Client: The target is thioredoxin from Oxalobacteraceae.

Target sequence: MSILTLQPNTRAQLAEWLSGDAWVIACLCAAWCDTCRAYRNAFDELAARHPDKRFVWIDIEDEADVVGDIDVENFPTLLIQRSDTVAFFGTVLPDAKLADRLIAAQAAKSDSEIRAEAVSSAERQGWQQDCNLRVRLSEVLG

Starting minibinder: SVSEEEKKEILEELKEKAEKVAFLLSEIIEGGLLSAAYIHETGMNLWEYLRMIRKYDKQGALTPEQLAEYMKLYNIFYDILMEYAKLV

In silico complex, binder last:
Amino acid sequence: MSILTLQPNTRAQLAEWLSGDAWVIACLCAAWCDTCRAYRNAFDELAARHPDKRFVWIDIEDEADVVGDIDVENFPTLLIQRSDTVAFFGTVLPDAKLADRLIAAQAAKSDSEIRAEAVSSAERQGWQQDCNLRVRLSEVLG
Amino acid sequence: SVSEEEKKEILEELKEKAEKVAFLLSEIIEGGLLSAAYIHETGMNLWEYLRMIRKYDKQGALTPEQLAEYMKLYNIFYDILMEYAKLV
């Protein structure tokens, strides 16, 4: 399937997705957050509409080892990554249409555009250092 | 390395954050302030508490006994918060 919930036994699957060329869309959320609970169904439906992409639901407290120092300030937070490049990190409205448009905007870019944008600002450079799931998974799995 | 003065400051910060979480939980439990907004505020403070524990342990500022005590308290707070969060 194109969606998983991150837990110790699915960490390797997420790492494998990030070793390939598929777009990975992660939603970072908390179990105590009612907005997160309400958004989960929309996120699952979004994943069903994008079978070529990979979706992961991350509870920040259950997976604190993976989340580490990622600065999650509110929910839901999306992290959109392809291979070793973080294309987006930020709090978003819990709206599948907005997420769909955001994903489409990233997927429409060439690899060179994605990489150039990733280093185009201090904020985006910070995403590469702090929010890169491929790096964080390697630290946990290594 | 972390100085004795830095360790004192760290332990006081952890105590203050734990007291903040306990206060917010008491407002929900005793004060009747059960709302999505209060759950969210409490949860964000609890998340920050966990991040602080993990950060300071990584810096070598906590003994194993202190880490175990702080994580136990975190787990107690989390279980309470989750019980009430399910009601909103």
């Amino acid at each position: 399937m194109s969606i998983l919930t991150l837990q110790p036994n699915t960490r390797a699957q997420l790492a494998e997705w990030l070793s390939g060329d598929a777009w990975v869309i992660a939603c970072l959320c908390a179990a105590w957050c009612d907005t997160c609970r309400a958004y989960r169904n929309a996120f699952d439906e979004l994943a069903a509409r994008h079978p070529d992409k990979r979706f992961v639901w991350i509870d920040i407290e259950d997976e604190a080892d993976v989340v580490g120092d990622i600065d999650v300030e509110n929910f839901p937070t999306l992290l959109i990554q392809r291979s070793d490049t973080v294309a987006f990190f930020g709090t978003v409205l819990p709206d599948a249409k907005l997420a769909d448009r955001l994903i489409a905007a990233q997927a429409a870019k060439s690899d060179s555009e994605i990489r150039a944008e990733a280093v185009s600002s201090a904020e985006r450079q910070g995403w590469q250092q702090d929010c890169n799931l491929r790096v964080r998974l390697s630290e946990v799995l290594g | 390395s972390v100085s004795e003065e830095e360790k004192k400051e760290i332990l006081e910060e952890l105590k203050e954050k734990a007291e903040k979480v306990a206060f917010l939980l008491s407002e929900i439990i005793e004060g009747g302030l059960l709302s999505a907004a209060y759950i969210h505020e409490t949860g964000m403070n609890l998340w920050e508490y966990l991040r602080m524990i993990r950060k300071y342990d990584k810096q070598g500022a906590l003994t194993p006994e202190q880490l175990a005590e702080y994580m136990k308290l975190y787990n107690i707070f989390y279980d309470i918060l989750m019980e009430y969060a399910k009601l909103v």

Consultant: Every structure and every effect on binding here is a computer prediction, not a measurement.

Client: The first trial makes the binder swaps G43Y, R51H, M82W and A85M. What happens?

Consultant: Gly43 grazes the target's Trp32 and Glu61, and Arg51 forms a salt bridge with its Asp71. Met82 and Ala85 lie against target Trp32, with Met82 also touching Ala31 and Ala85 making a backbone hydrogen bond to Arg37. The predicted effect is strongly negative. No reliable binding pose emerges, perhaps because larger side chains crowd Trp32, though no single swap can be blamed. The starting design remains the reference, the best so far.

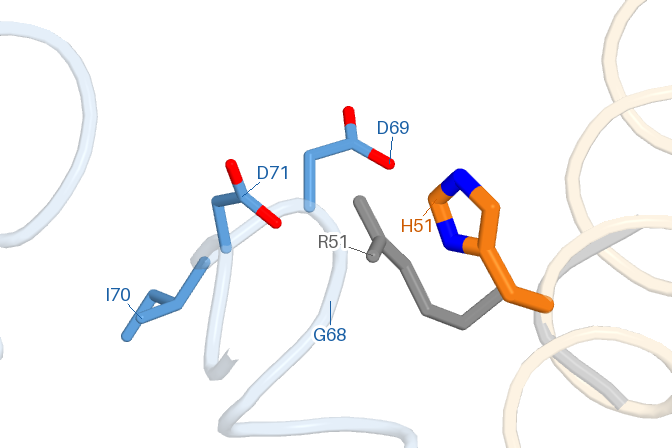
R51H overlaid on the earlier pose near target Asp69, Ile70 and Asp71, with the old side chain gray, the new one orange and target residues blue. These views use one predicted model apiece and draw its polar contacts as dashes; a bond that most other predictions lack is treated as absent in the text.

Client: What about R54W alone?

Consultant: Arg54, on helix 2, rests against target Ala64 and Asp65, hydrogen-bonding to the former's backbone and pairing with the latter's charge. The swap has a large negative predicted effect. The binder cannot be placed with confidence, plausibly because a bulky, neutral ring cannot reproduce those polar interactions.

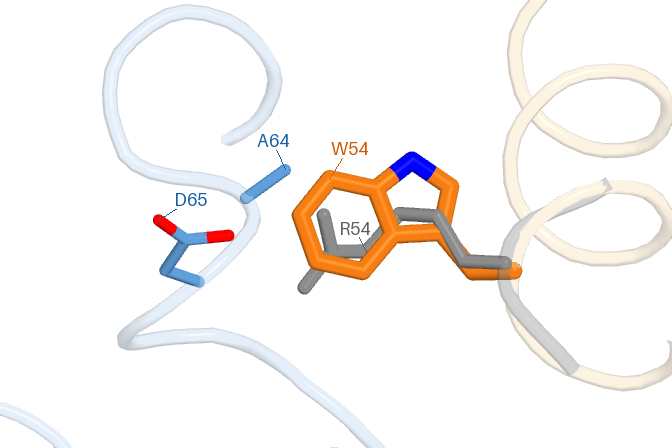
R54W beside target Ala64 and Asp65.

Client: And Y49F?

Consultant: Tyr49, also on helix 2, has no lasting contact with the target. The predicted effect is neutral. Phenylalanine makes none either, so the hydroxyl appears dispensable. The reference stays as it is.

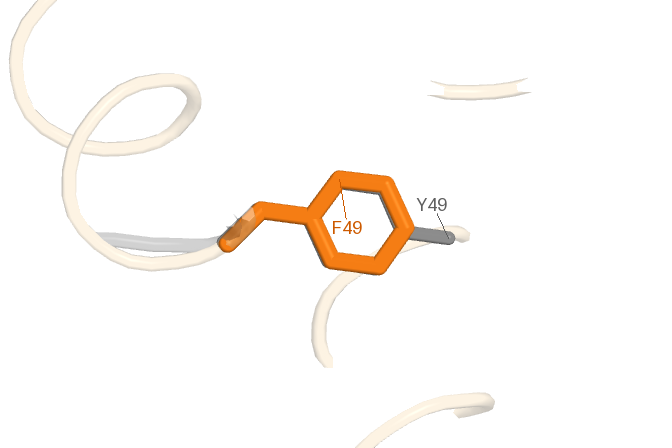
Y49F, with no target residue near enough to draw.

Client: How does the trial combining Y38A, H40Y, L67K and Y74R fare?

Consultant: His40 touches target Trp32 and hydrogen-bonds to target Asn74. The binder's Tyr74 only brushes target Glu61, while Tyr38 and Leu67 make no stable contact. Here the predicted effect is positive, and all four swaps enter the reference.

Tyr40 keeps histidine's partners and extends to target Cys33 and Phe75. On helix 3, Arg74 forms a salt bridge with Glu61, and the binder's Tyr78 gains contact with Trp32. Broader aromatic packing and charge pairing are both plausible reasons, but this trial cannot separate them.

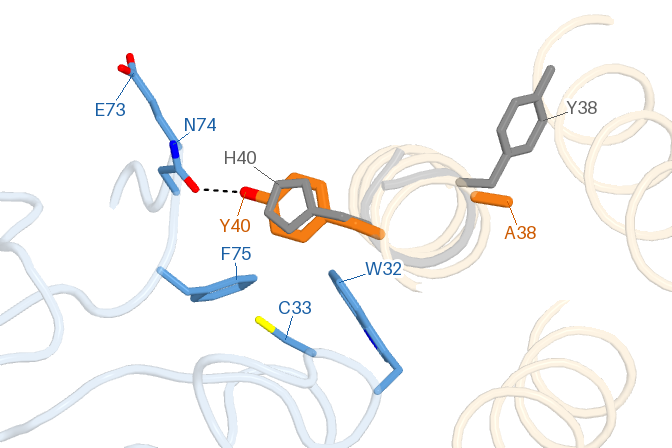
H40Y and Y38A, shown with target Trp32, Cys33, Asn74 and Phe75.

Client: What do G43S, W47K, R54E and L81R do?

Consultant: In the reference, Gly43 skims target Trp32 and Glu61, Trp47 covers target Ile60 and Val67, Arg54 pairs with target Asp65, and Leu81 leans on Trp32. The predicted effect is sharply negative, with no dependable pose. Putting charges against hydrophobic surfaces, and an acid beside Asp65, could each contribute.

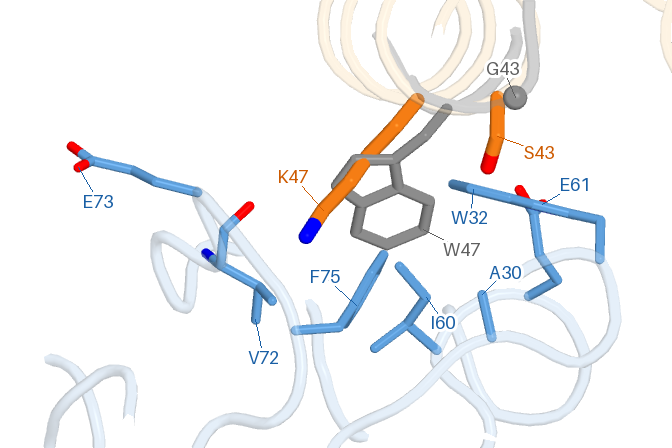
W47K and G43S overlaid on the earlier pose near target Trp32, Ile60 and Glu61.

Client: What comes of L73K?

Consultant: Leu73, on helix 3, has no persistent target contact. The predicted effect is positive, so Lys73 joins the reference. It has no such contact either, and the interface contacts do not explain the gain.

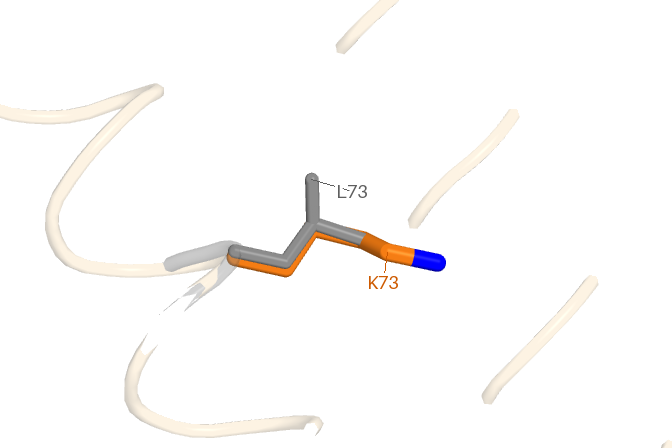
L73K, with no target residue close enough to show.

Client: And L50R?

Consultant: Leu50, on helix 2, only just reaches target Glu61 and Ala64. This swap has a positive predicted effect and is carried forward. Arg50 forms a salt bridge with Glu61, hydrogen-bonds to its backbone and lies against Ala64. A long, positive hydrogen-bond donor seems well suited to this acidic patch.

Its binder neighbors adjust too. Trp47 adds contact with Glu61 and Ala64, and Arg51 bonds to the backbone of target Ile70, while Arg54 loses its Ala64 packing and Asp65 salt bridge.

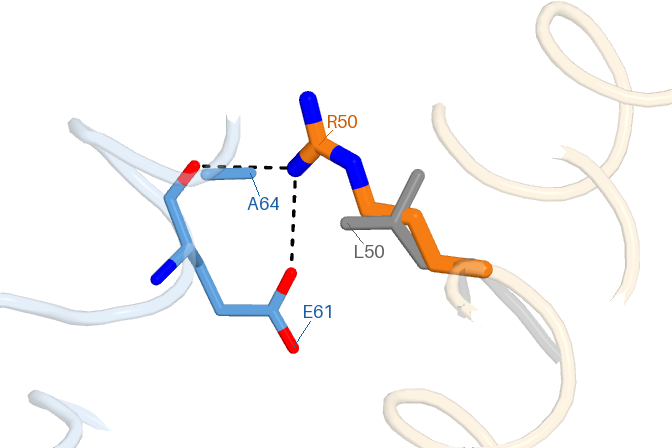
L50R beside target Glu61 and Ala64.

Client: How about G43W, M44Y, W47M and L81Y together?

Consultant: Gly43 lightly touches target Trp32, and Leu81 rests on it. Met44 meets target Trp32, Glu73 and Phe75, while Trp47 spans target Ile60, Glu61, Ala64 and Val67. The predicted effect is heavily negative, and no convincing pose remains. Crowding around Trp32 and losing the broad ring at position 47 are both possible causes.

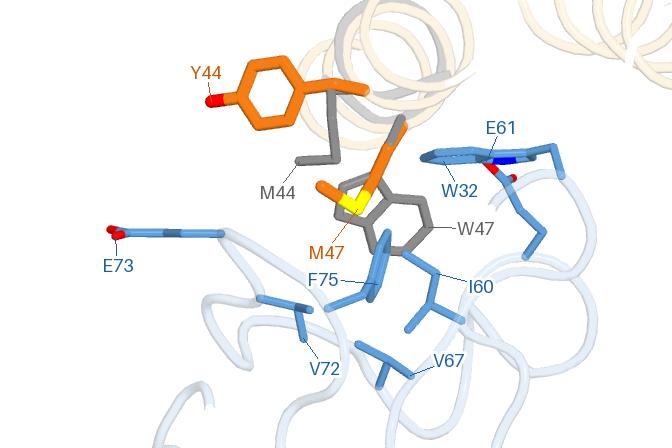
W47M and M44Y overlaid on the earlier pose near target Trp32, Ile60, Val67 and Phe75.

Client: What does R54Y do?

Consultant: Arg54 now lies against target Gly68 and pairs with Asp69, although the target's like-charged Arg136 is close. The predicted effect is negative. Tyrosine touches Gly68 and Asp69 but forms no salt bridge, and the binder's Arg51 loses its bond to Ile70. Those losses may outweigh any relief from repulsion.

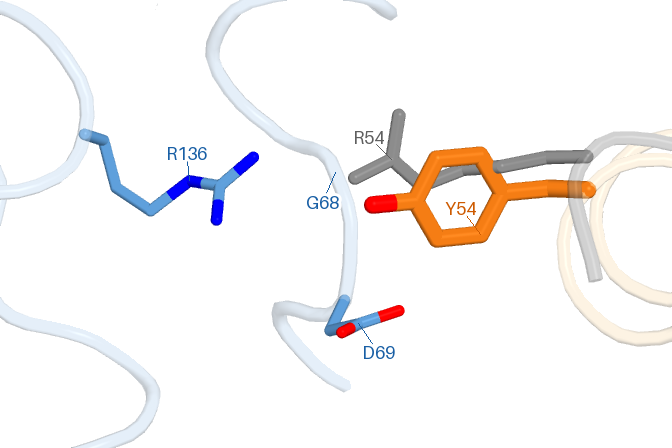
R54Y beside target Gly68, Asp69 and Arg136.

Client: And R54K?

Consultant: This replaces the same arginine at target Gly68 and Asp69 while keeping its charge. Again the predicted effect is negative. Lysine merely grazes target Ala64, Asp65 and Gly68, and Arg51's backbone bond disappears here too. Taken with the aromatic swaps, this suggests that arginine's reach and hydrogen-bonding geometry matter beyond charge alone.

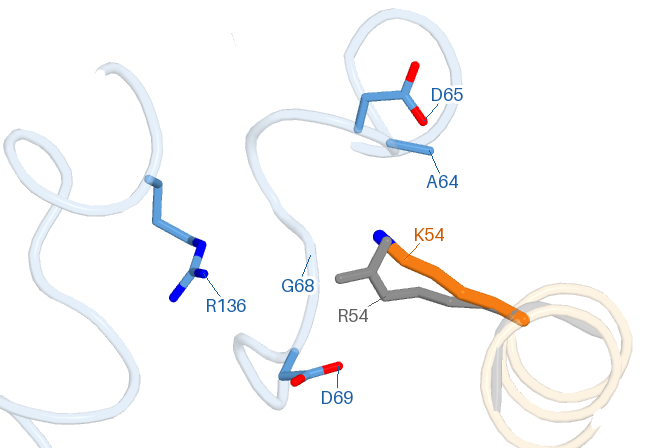
R54K near target Ala64, Asp65, Gly68 and Asp69.

Client: What happens in the trial with I39V, R51W, M82A and A85L?

Consultant: Ile39, Met82 and Ala85 all flank target Trp32. Met82 also meets target Ala31, Ala85 bonds to target Arg37, and Arg51 to the Ile70 backbone. Together the swaps have a strongly negative predicted effect.

Val39 and Leu85 still touch Trp32, but Ala82 falls out of steady contact, and Trp51 lies against target Asp71 without arginine's hydrogen bond. Neighboring contacts also rearrange. Thinner packing and the missing bond may both count.

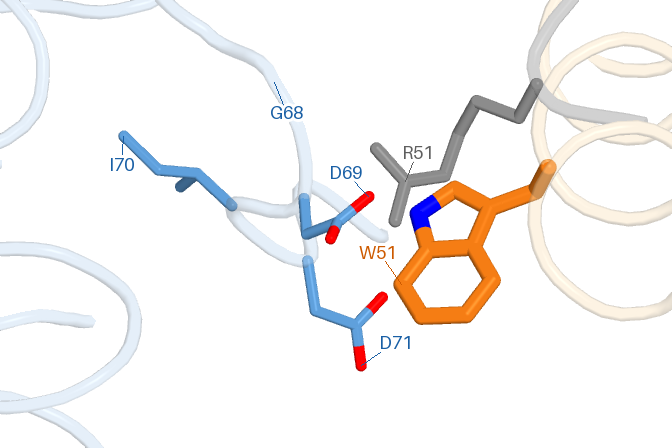
R51W beside target Asp69, Ile70 and Asp71.

Client: What about V21I, L33K, W47Y and R74K?

Consultant: Val21 and Leu33 have no regular target partners. Trp47 covers target Ile60, Glu61, Ala64 and Val67, and Arg74 pairs with Glu61. The predicted effect comes out negative.

Tyr47 keeps Ile60 but trades the rest for target Val72 and a hydrogen bond to the Ile70 backbone. Lys74 scarcely reaches Glu61, and the binder's Arg50, Arg51 and Ala85 lose their earlier hydrogen bonds. New bonds elsewhere apparently fail to compensate, though the responsible swap is unclear.

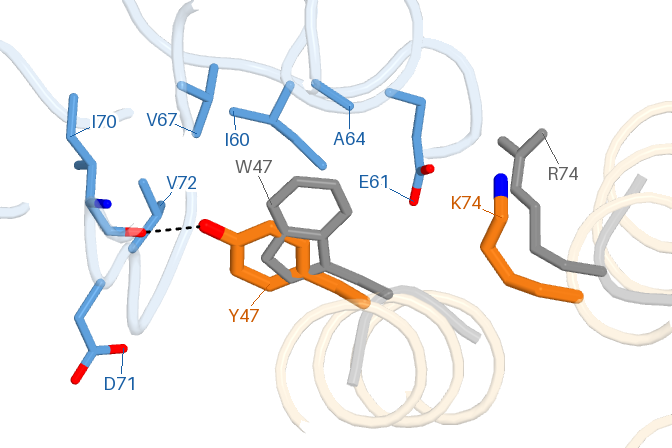
W47Y and R74K with target Ile60, Glu61, Ile70 and Val72.

Client: How do Y40R, M44F, R51N and A85W fare?

Consultant: Tyr40 and Met44 share the target's Trp32 and Phe75, Ala85 meets its Trp32 and Arg37, and Arg51 bonds to its Ile70 backbone. The predicted effect is negative by a wide margin, leaving the pose uncertain. Losing the ring at 40, shortening 51 or enlarging 85 could each disturb the fit.

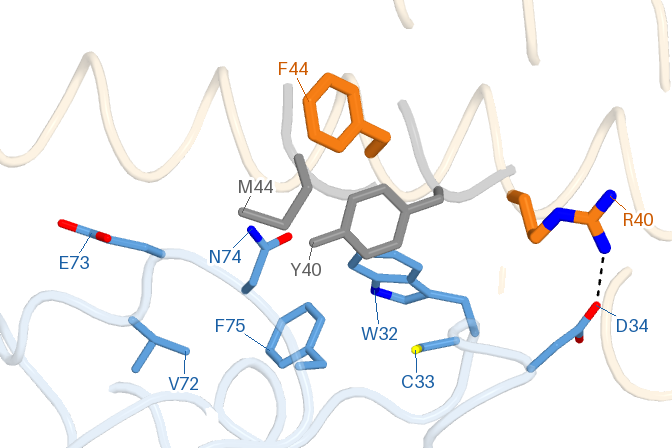
Y40R and M44F with target Trp32, Cys33, Glu73 and Phe75.

Client: What does R51H do by itself?

Consultant: Arg51 donates that hydrogen bond to the backbone of target Ile70. Replacing it has a large negative predicted effect. Histidine touches target Asp69 instead. Shorter and mostly uncharged, it probably suits this acidic loop less well. The earlier trials replacing Arg51 agree, but this one isolates the position.

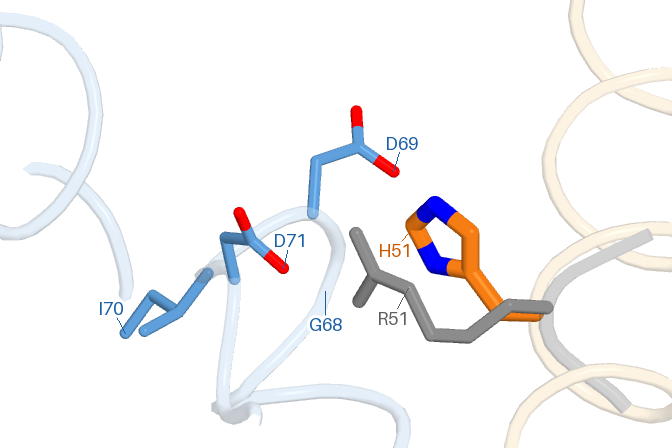
R51H near target Gly68, Asp69, Ile70 and Asp71.

Client: And A18G, Y40H, R50L and R74Y?

Consultant: Ala18, on helix 1, has no stable target contact. Tyr40 engages target Trp32, Cys33, Asn74 and Phe75, and both arginines pair with target Glu61. The predicted effect is strongly negative.

His40 lacks the Cys33 and Phe75 contacts. Leu50 touches Glu61 and Tyr74 hydrogen-bonds to it, but the salt bridges are gone. Undoing earlier swaps likely explains much of this, though glycine may also destabilize helix 1.

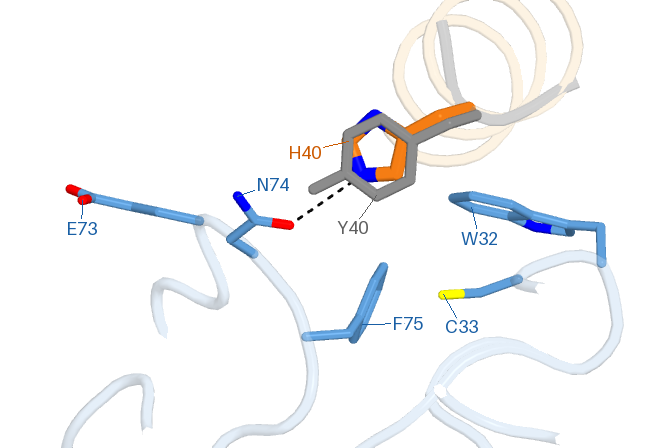
Y40H beside target Trp32, Cys33, Asn74 and Phe75.

Client: What about M44F alone?

Consultant: Met44 sits against target Trp32, Glu73 and Phe75. The predicted effect is essentially neutral, so the reference keeps methionine. Phenylalanine holds those contacts and adds target Asn74, while the binder's Tyr40 gives up Trp32 and bonds to the Phe75 backbone. The gains and losses seem to cancel.

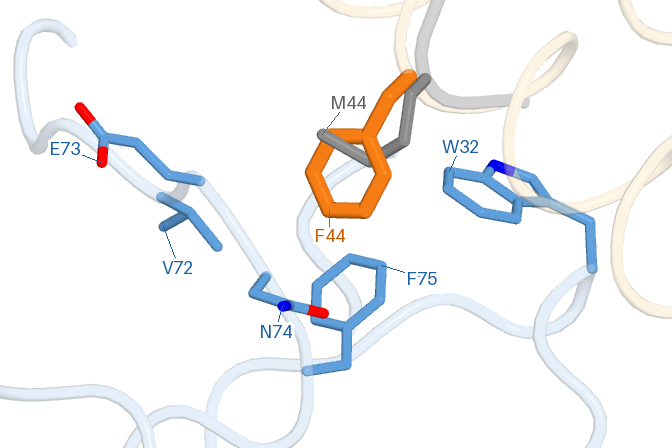
M44F beside target Trp32, Glu73, Asn74 and Phe75.

Client: Which design is best overall?

Consultant: It is the reference carrying Y38A, H40Y, L50R, L67K, L73K and Y74R. Relative to the start, the predicted effect is strongly positive, and the interface is modelled with confidence.

Final sequence: SVSEEEKKEILEELKEKAEKVAFLLSEIIEGGLLSAAAIYETGMNLWEYRRMIRKYDKQGALTPEQKAEYMKKRNIFYDILMEYAKLV

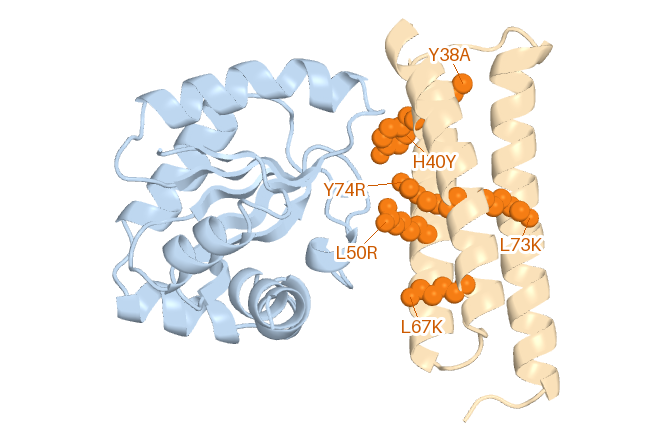
The whole final complex, with the target pale blue, the binder pale orange and side chains that differ from the start as orange spheres.

Client: So what does this target want from a binder?

Consultant: The predictions favor a hydrophobic cradle for target Trp32, built from binder Ile39, Tyr40, Met44, Tyr78, Leu81, Met82 and Ala85, with phenylalanine also tolerated at 44. Beside it, they favor Trp47 spread over target Ile60 and Val67.

Along the target's acidic stretch, they favor arginines: at binder positions 50 and 74 for Glu61, at 51 for the Ile70 backbone, and at 54 for Asp69, which also pairs with binder Lys58. Lysine at 73 is favored without an evident contact.

Single swaps argue most clearly against replacing Arg51 or Arg54, where even lysine falls short at 54. Combined swaps suggest, less certainly, avoiding bulk at 43 and 85, charges at 40, 47 and 81, and smaller side chains at 47 and 82.